Side-chain replacements in a nanobody against a DUF2190 family protein

The target is a DUF2190 family protein from Nocardiaceae.

Target sequence: MPNPTFGIGPVTHKVATAVNKFHVVKLGSTGIAPCGAADLPYGAVAQSGKPAATRSDNDLAHGLPSVLAVHTVGVLPLTKATTSAAFATGDVVYVAADGKVAKTGDTAIGIAVKASTATDTTVRTQLAGPFLPAPVTEES

Starting nanobody binder, numbered sequentially along the chain: QLQLVESGGGLVQAGGSMRLSCAASGTSFFFGMGWHRQAPGKQRELVAKIRLTYPIYDDSVKGRFTISRDNTKNTVYLQMNSLKVEDTAVYYCAASGPYRPKDLYWGQGTQVTVSS

All structures and binding outcomes here are computed predictions, not measurements.

1. Q: The starting design has no reliable pose on the target, so its contacts are unknown. What happens when F31S replaces an aromatic ring in its CDR1 loop with a small polar side chain? A: The replacement is predicted to be damaging, and the start remains the running best. S31 cannot be placed reliably either, though the loss of nonpolar surface is a plausible cause.

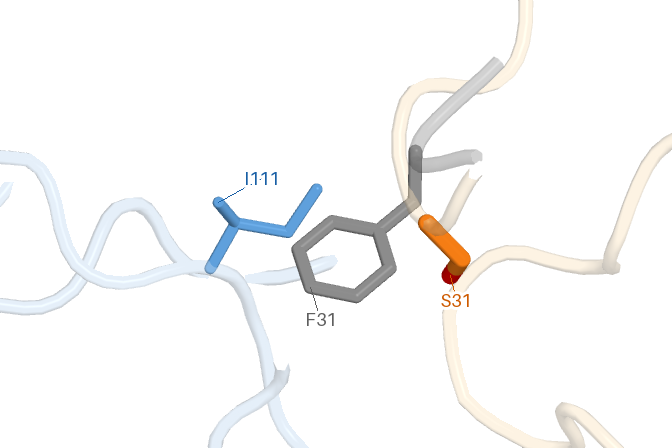
Binder replacement F31S with target I111, the two designs superimposed; in close-ups the old side chain is gray, the new one orange and target residues blue. Only one of the repeated predictions is pictured each time, with dashes for its possible hydrogen bonds; some don't hold up in repeat predictions, and the text doesn't count them.

2. Q: How does the binder fare with F31N in CDR1 and P101N in CDR3, where neither old residue has known contacts? A: The calculation disfavors the pair relative to the start. The pose stays uncertain. Polar amides replace both a hydrophobic ring and a loop-stiffening proline, and either change could be responsible.

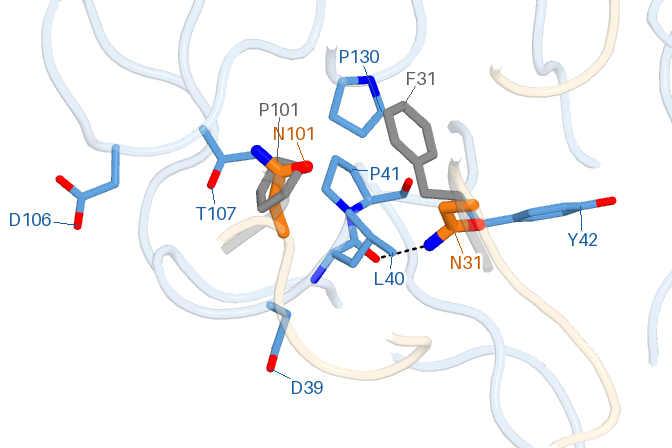
Binder replacements F31N and P101N, the designs superimposed, with target residues including L40, D106, T107 and P130.

3. Q: What if two other binder aromatics, also without known partners, become smaller through F30L in CDR1 and Y99H in CDR3? A: The pair is predicted to be tolerated, with no clear gain, so it is not kept. No dependable contacts emerge to explain this, and the two effects could be small or could cancel.

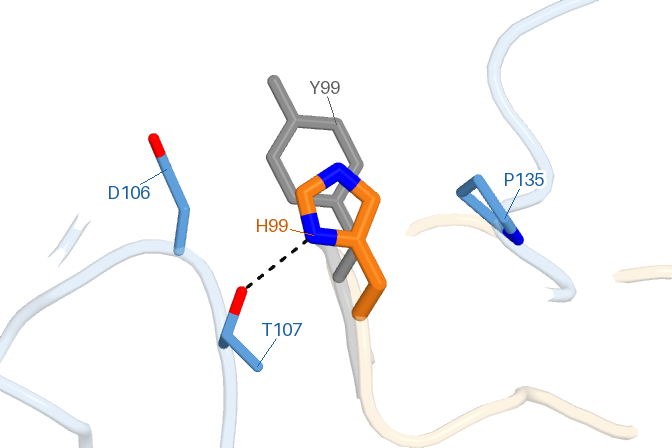
Binder replacement Y99H with target D106, T107 and P135.

4. Q: F31T puts a short, branched side chain in place of the binder's still unplaced F31. How does it compare with the start? A: It is predicted to diminish binding. The pose is again unresolved, but threonine, like serine, may be too small and polar to stand in for phenylalanine.

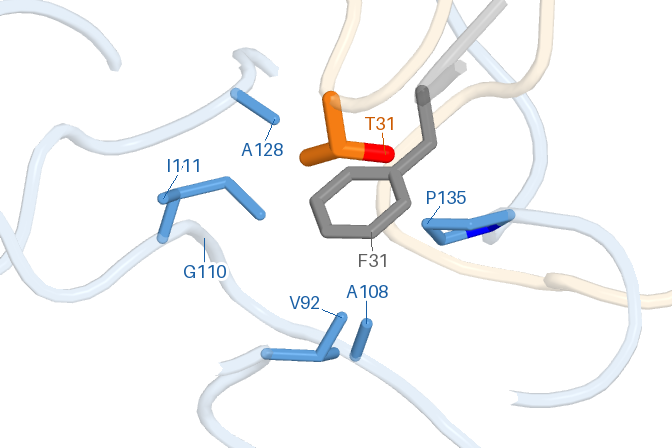
Binder replacement F31T with target V92, A108, G110, I111 and A128.

5. Q: What comes of adding aromatic rings with L52Y in CDR2 and P101F in CDR3, two binder positions whose contacts are undetermined? A: This design is disfavored by the calculation. Without a trustworthy pose the cause is unclear, although extra aromatic surface evidently does not guarantee a better fit.

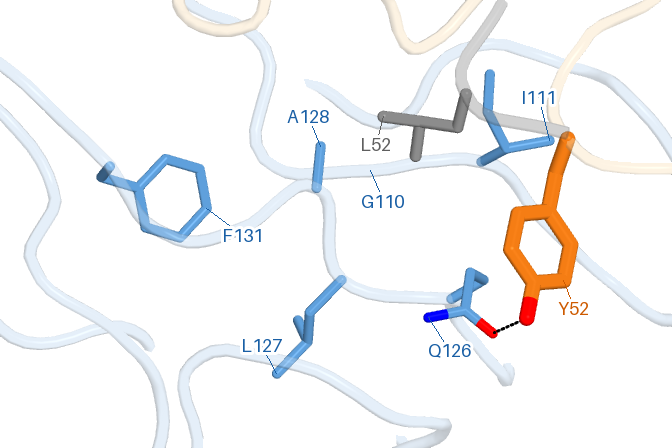
Binder replacement L52Y with target G110, I111, Q126 and A128.

6. Q: R100S and P101R move a positive charge one step along the binder's CDR3 and remove a proline, neither old residue having an assigned partner. What is the effect? A: The calculation disfavors the change, leaving the start as the running best. No reliable contacts account for it, though losing proline may loosen the loop.

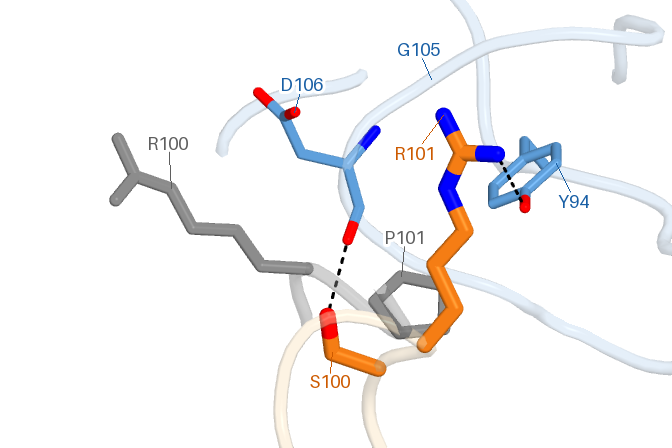
Binder replacements R100S and P101R with target Y94, G105 and D106.

7. Q: What does F29N do, exchanging a binder CDR1 ring of unknown contacts for a small amide? A: It is predicted to boost binding and is carried forward. The binder now takes a defined pose, with N29 just brushing target P130, F131, L132 and P133. Such light contact suggests that removing a bulky ring beside this target stretch matters more than anything the amide adds.

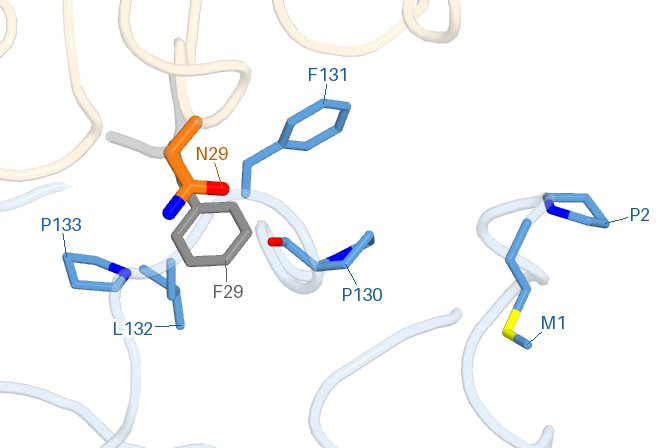
Binder replacement F29N with target P130, F131, L132 and P133.

8. Q: In the running best, binder F31 rests against target V92, A108, G110, I111 and A128. How does F31L, which keeps the position hydrophobic, perform? A: Leucine is predicted to be damaging. It reaches the same residues except target A128, and binder L52 loses its contact with that alanine too. This nonpolar patch of strand and loop residues appears to need the size and flat face of phenylalanine, consistent with the serine and threonine results.

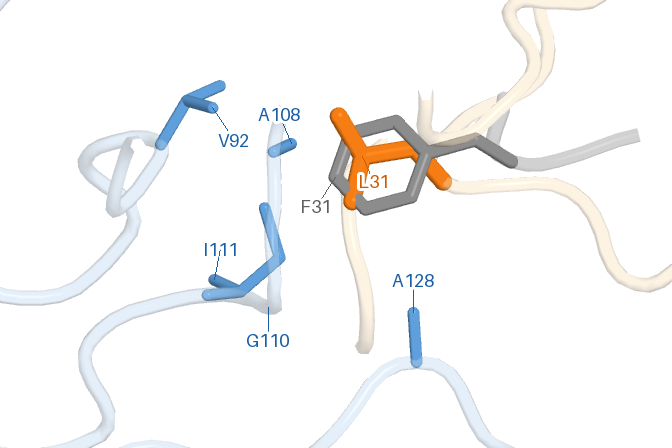
Binder replacement F31L with target V92, A108, G110, I111 and A128.

9. Q: Binder F30 only grazes target F131, while binder Y54 in CDR2 lies against target T89, G90 and I111. What follows from F30L with Y54N? A: The pair is predicted to diminish binding greatly. The binder no longer has a dependable pose. Loss of the tyrosine's broad packing surface is the likelier cause, since F30L was part of a tolerated pair in design 3, but neither replacement is tested alone.

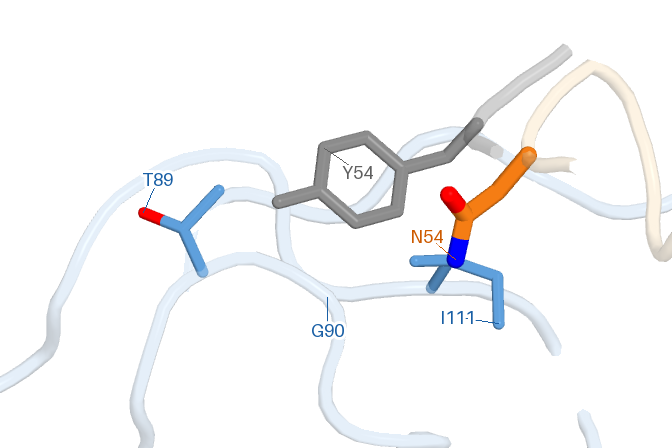
Binder replacement Y54N with target T89, G90 and I111.

10. Q: Binder G32 in CDR1 and G97 in CDR3 make no consistent contact with the target. What happens when G32S and G97T give them side chains? A: The calculation strongly favors this design, which becomes the running best. Neither new residue steadily touches the target, but binder N29 gains a hydrogen bond to the backbone of target A128, and binder P98 settles against target A108 and A128. Binder Y54, Y99 and P101 give up packing against target I111, T107 and Y94, respectively. Glycine is very flexible, so one or both replacements may help by holding the loops in a suitable shape.

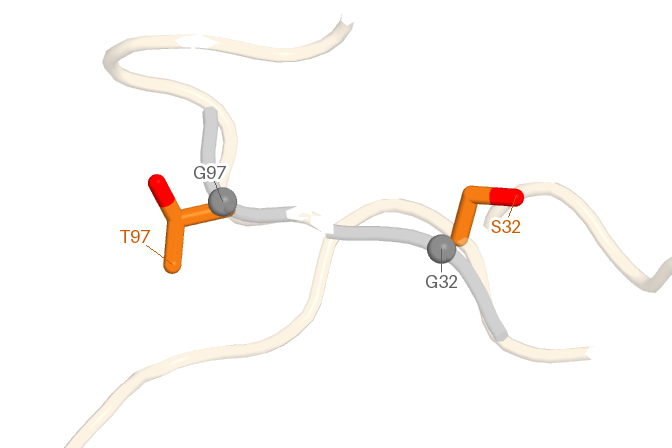
Binder replacements G32S and G97T, with no target residue close enough to draw.

11. Q: Binder P98 forms a backbone-to-backbone hydrogen bond with target A108 and sits against target A108, A128 and F131. How does P98L fare? A: The replacement is predicted to be damaging. L98 keeps those contacts, but binder N29 loses its hydrogen bonds to the backbone of target A128 and P130, and the backbone of binder Y99 loses its bond to target T107. New contacts from binder R100 to target D106 and binder P101 to target Y94 apparently do not compensate. Proline's rigid ring probably helps position the surrounding loops.

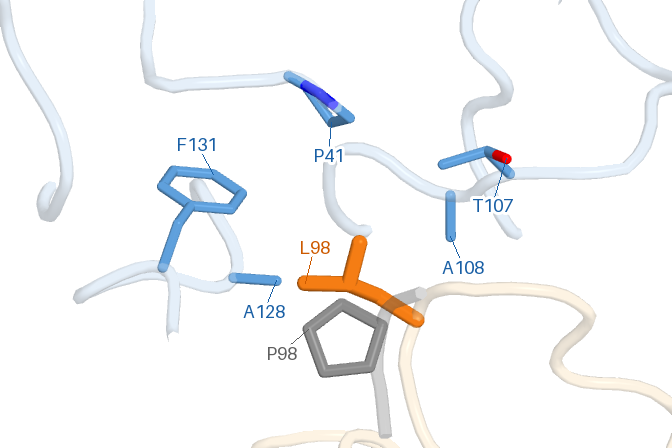
Binder replacement P98L with target T107, A108, A128 and F131.

12. Q: Binder T53 in CDR2 hydrogen-bonds to target Q126, and binder P98 meets target A108, A128 and F131. What do T53F and P98F do together? A: They are strongly disfavored by the calculation. The pose shifts: F53, unable to make threonine's side-chain bond, lies against target P2 and F131, while F98 keeps its backbone bond and extends to target L132 and P133. Binder F31 loses target G110, and binder L52 trades target Q126 for F131. The added bulk seems to push the binder out of its earlier fit.

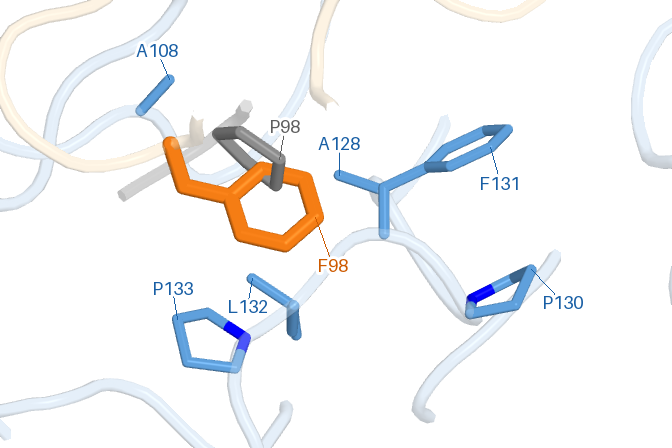
Binder replacement P98F with target A108, A128, F131, L132 and P133.

13. Q: Neither I56 in the binder's CDR2 nor T97 in its CDR3 steadily touches the target. What is the result of I56E with T97I? A: The combination is predicted to be severely damaging. E56 makes no lasting contact, and I97 only skims target P133 and P135. Binder P98 stops packing against target A108, while binder Y54 regains target I111. These modest changes hardly explain so large an effect, which could stem from altered loop shape or the new negative charge.

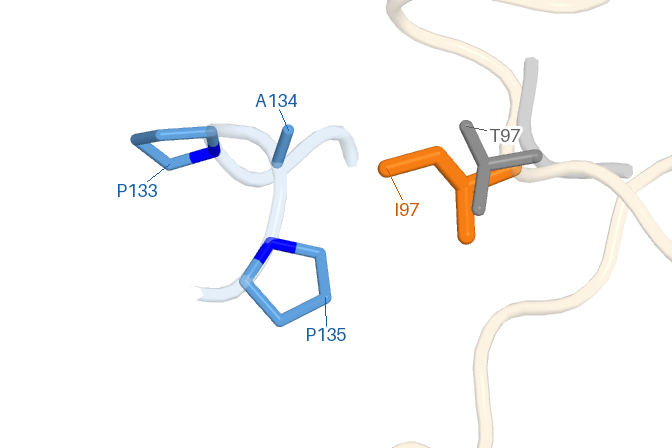
Binder replacement T97I with target P133, A134 and P135.

14. Q: Binder F30 now has no consistent target contact, and binder R100 only brushes target D106. How do F30L and R100K compare with the running best? A: The pair is predicted to be advantageous, and both are carried forward. L30 likewise has no steady partner, and K100 keeps a positive charge in light contact with the same aspartate. The contacts do not explain the gain, and neither replacement can take sole credit.

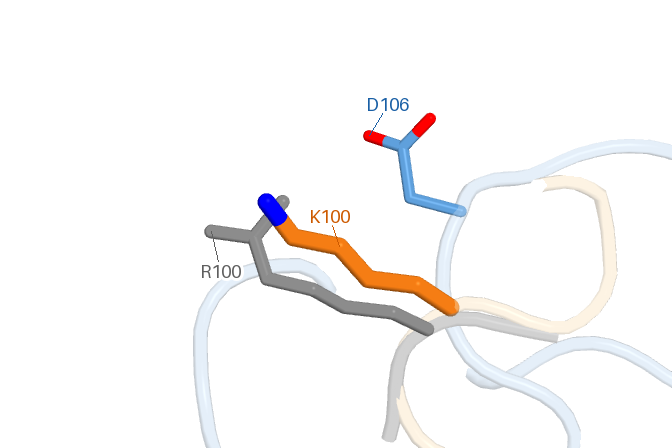
Binder replacement R100K with target D106.

15. Q: Binder F31 covers the target patch around V92 and I111, and binder P98 lies against target A108, A128 and F131. What happens with F31G and P98D? A: Binding is predicted to diminish sharply. No reliable pose remains. Glycine offers no side chain to the patch, and aspartate would bring a charge against nonpolar surface, so both plausibly contribute.

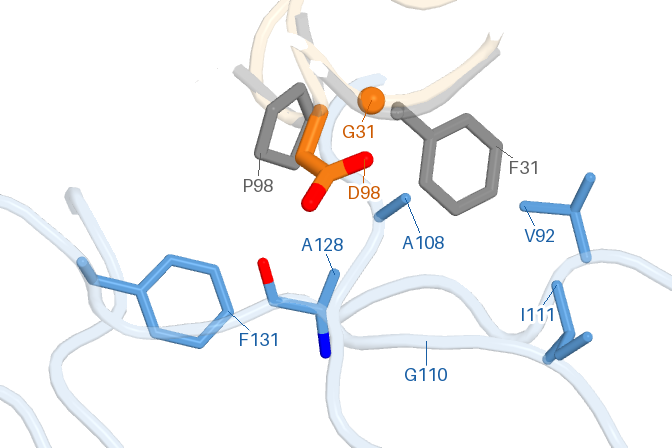
Binder replacements F31G and P98D, laid onto the earlier pose, with target V92, A108, I111, A128 and F131.

16. Q: Binder N29 hydrogen-bonds to the backbone of target P130, and binder K100 grazes target D106. What is the effect of N29L with K100N? A: The design is predicted to be tolerated, about level with the running best, which stays unchanged. L29 nestles against target G129, P130 and F131, while N100 still lightly touches target D106. Packing may substitute for the hydrogen bond, and the charge at binder position 100 seems dispensable, unless the two effects offset each other.

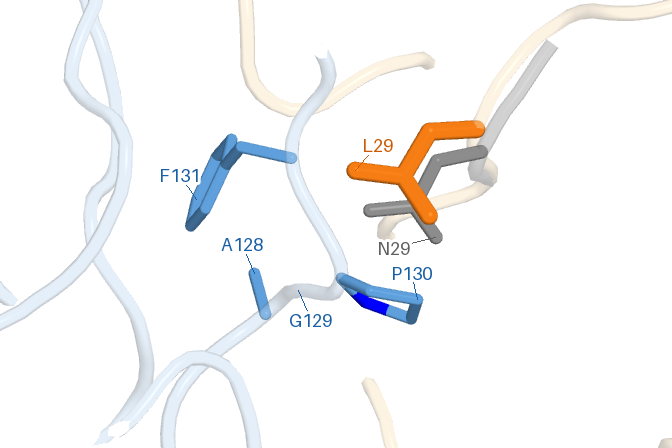
Binder replacement N29L with target A128, G129, P130 and F131.

17. Q: Binder R51 in CDR2 lies along target V92 and I111 and hydrogen-bonds to the backbone of target G90. Binder K102 in CDR3 rests on target Y94 and bonds to the backbone of target G105. How do R51D and K102F fare? A: The calculation strongly disfavors them, and the pose becomes uncertain. Long basic side chains can both pack and donate hydrogen bonds to backbone oxygens. Neither aspartate nor phenylalanine offers that combination, a likely reason for the loss, though their shares cannot be separated.

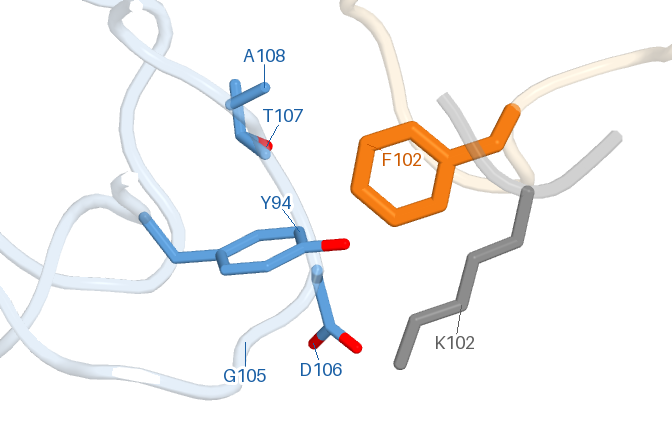
Binder replacement K102F with target Y94, G105, D106, T107 and A108.

The overall best is design 14, which carries F29N, F30L, G32S, G97T and R100K. The calculation favors it far above the start and models its interface with confidence.

Final sequence: QLQLVESGGGLVQAGGSMRLSCAASGTSNLFSMGWHRQAPGKQRELVAKIRLTYPIYDDSVKGRFTISRDNTKNTVYLQMNSLKVEDTAVYYCAASTPYKPKDLYWGQGTQVTVSS

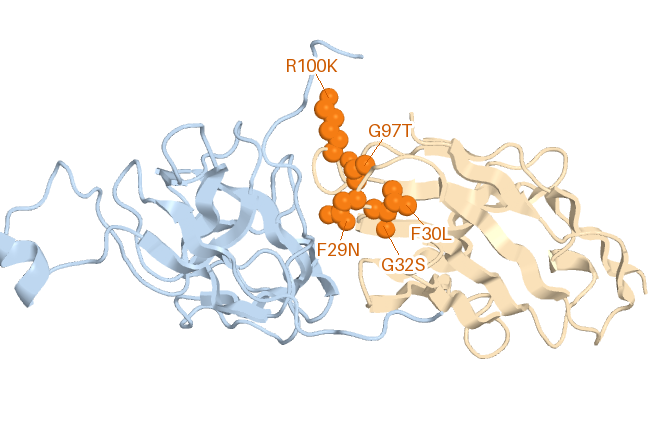
The whole final complex, with the target pale blue, the binder pale orange and side chains that differ from the start as orange spheres.

Against this target, the predictions favor a binder that covers the nonpolar surface formed by target V92, A108, G110, I111 and A128. Phenylalanine at binder position 31 is the best-supported choice, outperforming leucine, threonine and serine. Proline is preferred to leucine at position 98, and binder L52 adds to the same packing.

Around that center, the predictions favor keeping the binder's long basic R51 and K102, the hydrogen-bonding T53 and the aromatic Y54, although this evidence comes from paired replacements. Binder Y99 lies against target L40 and F131, with histidine tolerated in one early pair, and binder P101 meets target D106 and A108. Within the binder's loops, serine at 32 together with threonine at 97 is strongly preferred to glycines. Position 29 suits asparagine, and apparently leucine, while L30 and K100 are favored as a pair.

The predictions argue against shrinking binder F31, keeping phenylalanine at 29 or replacing P98. Designs with added aromatic bulk at binder positions 52, 53, 98, 101 or 102, or acidic residues at 51, 56 or 98, are also disfavored, though each of those replacements is seen only in combination.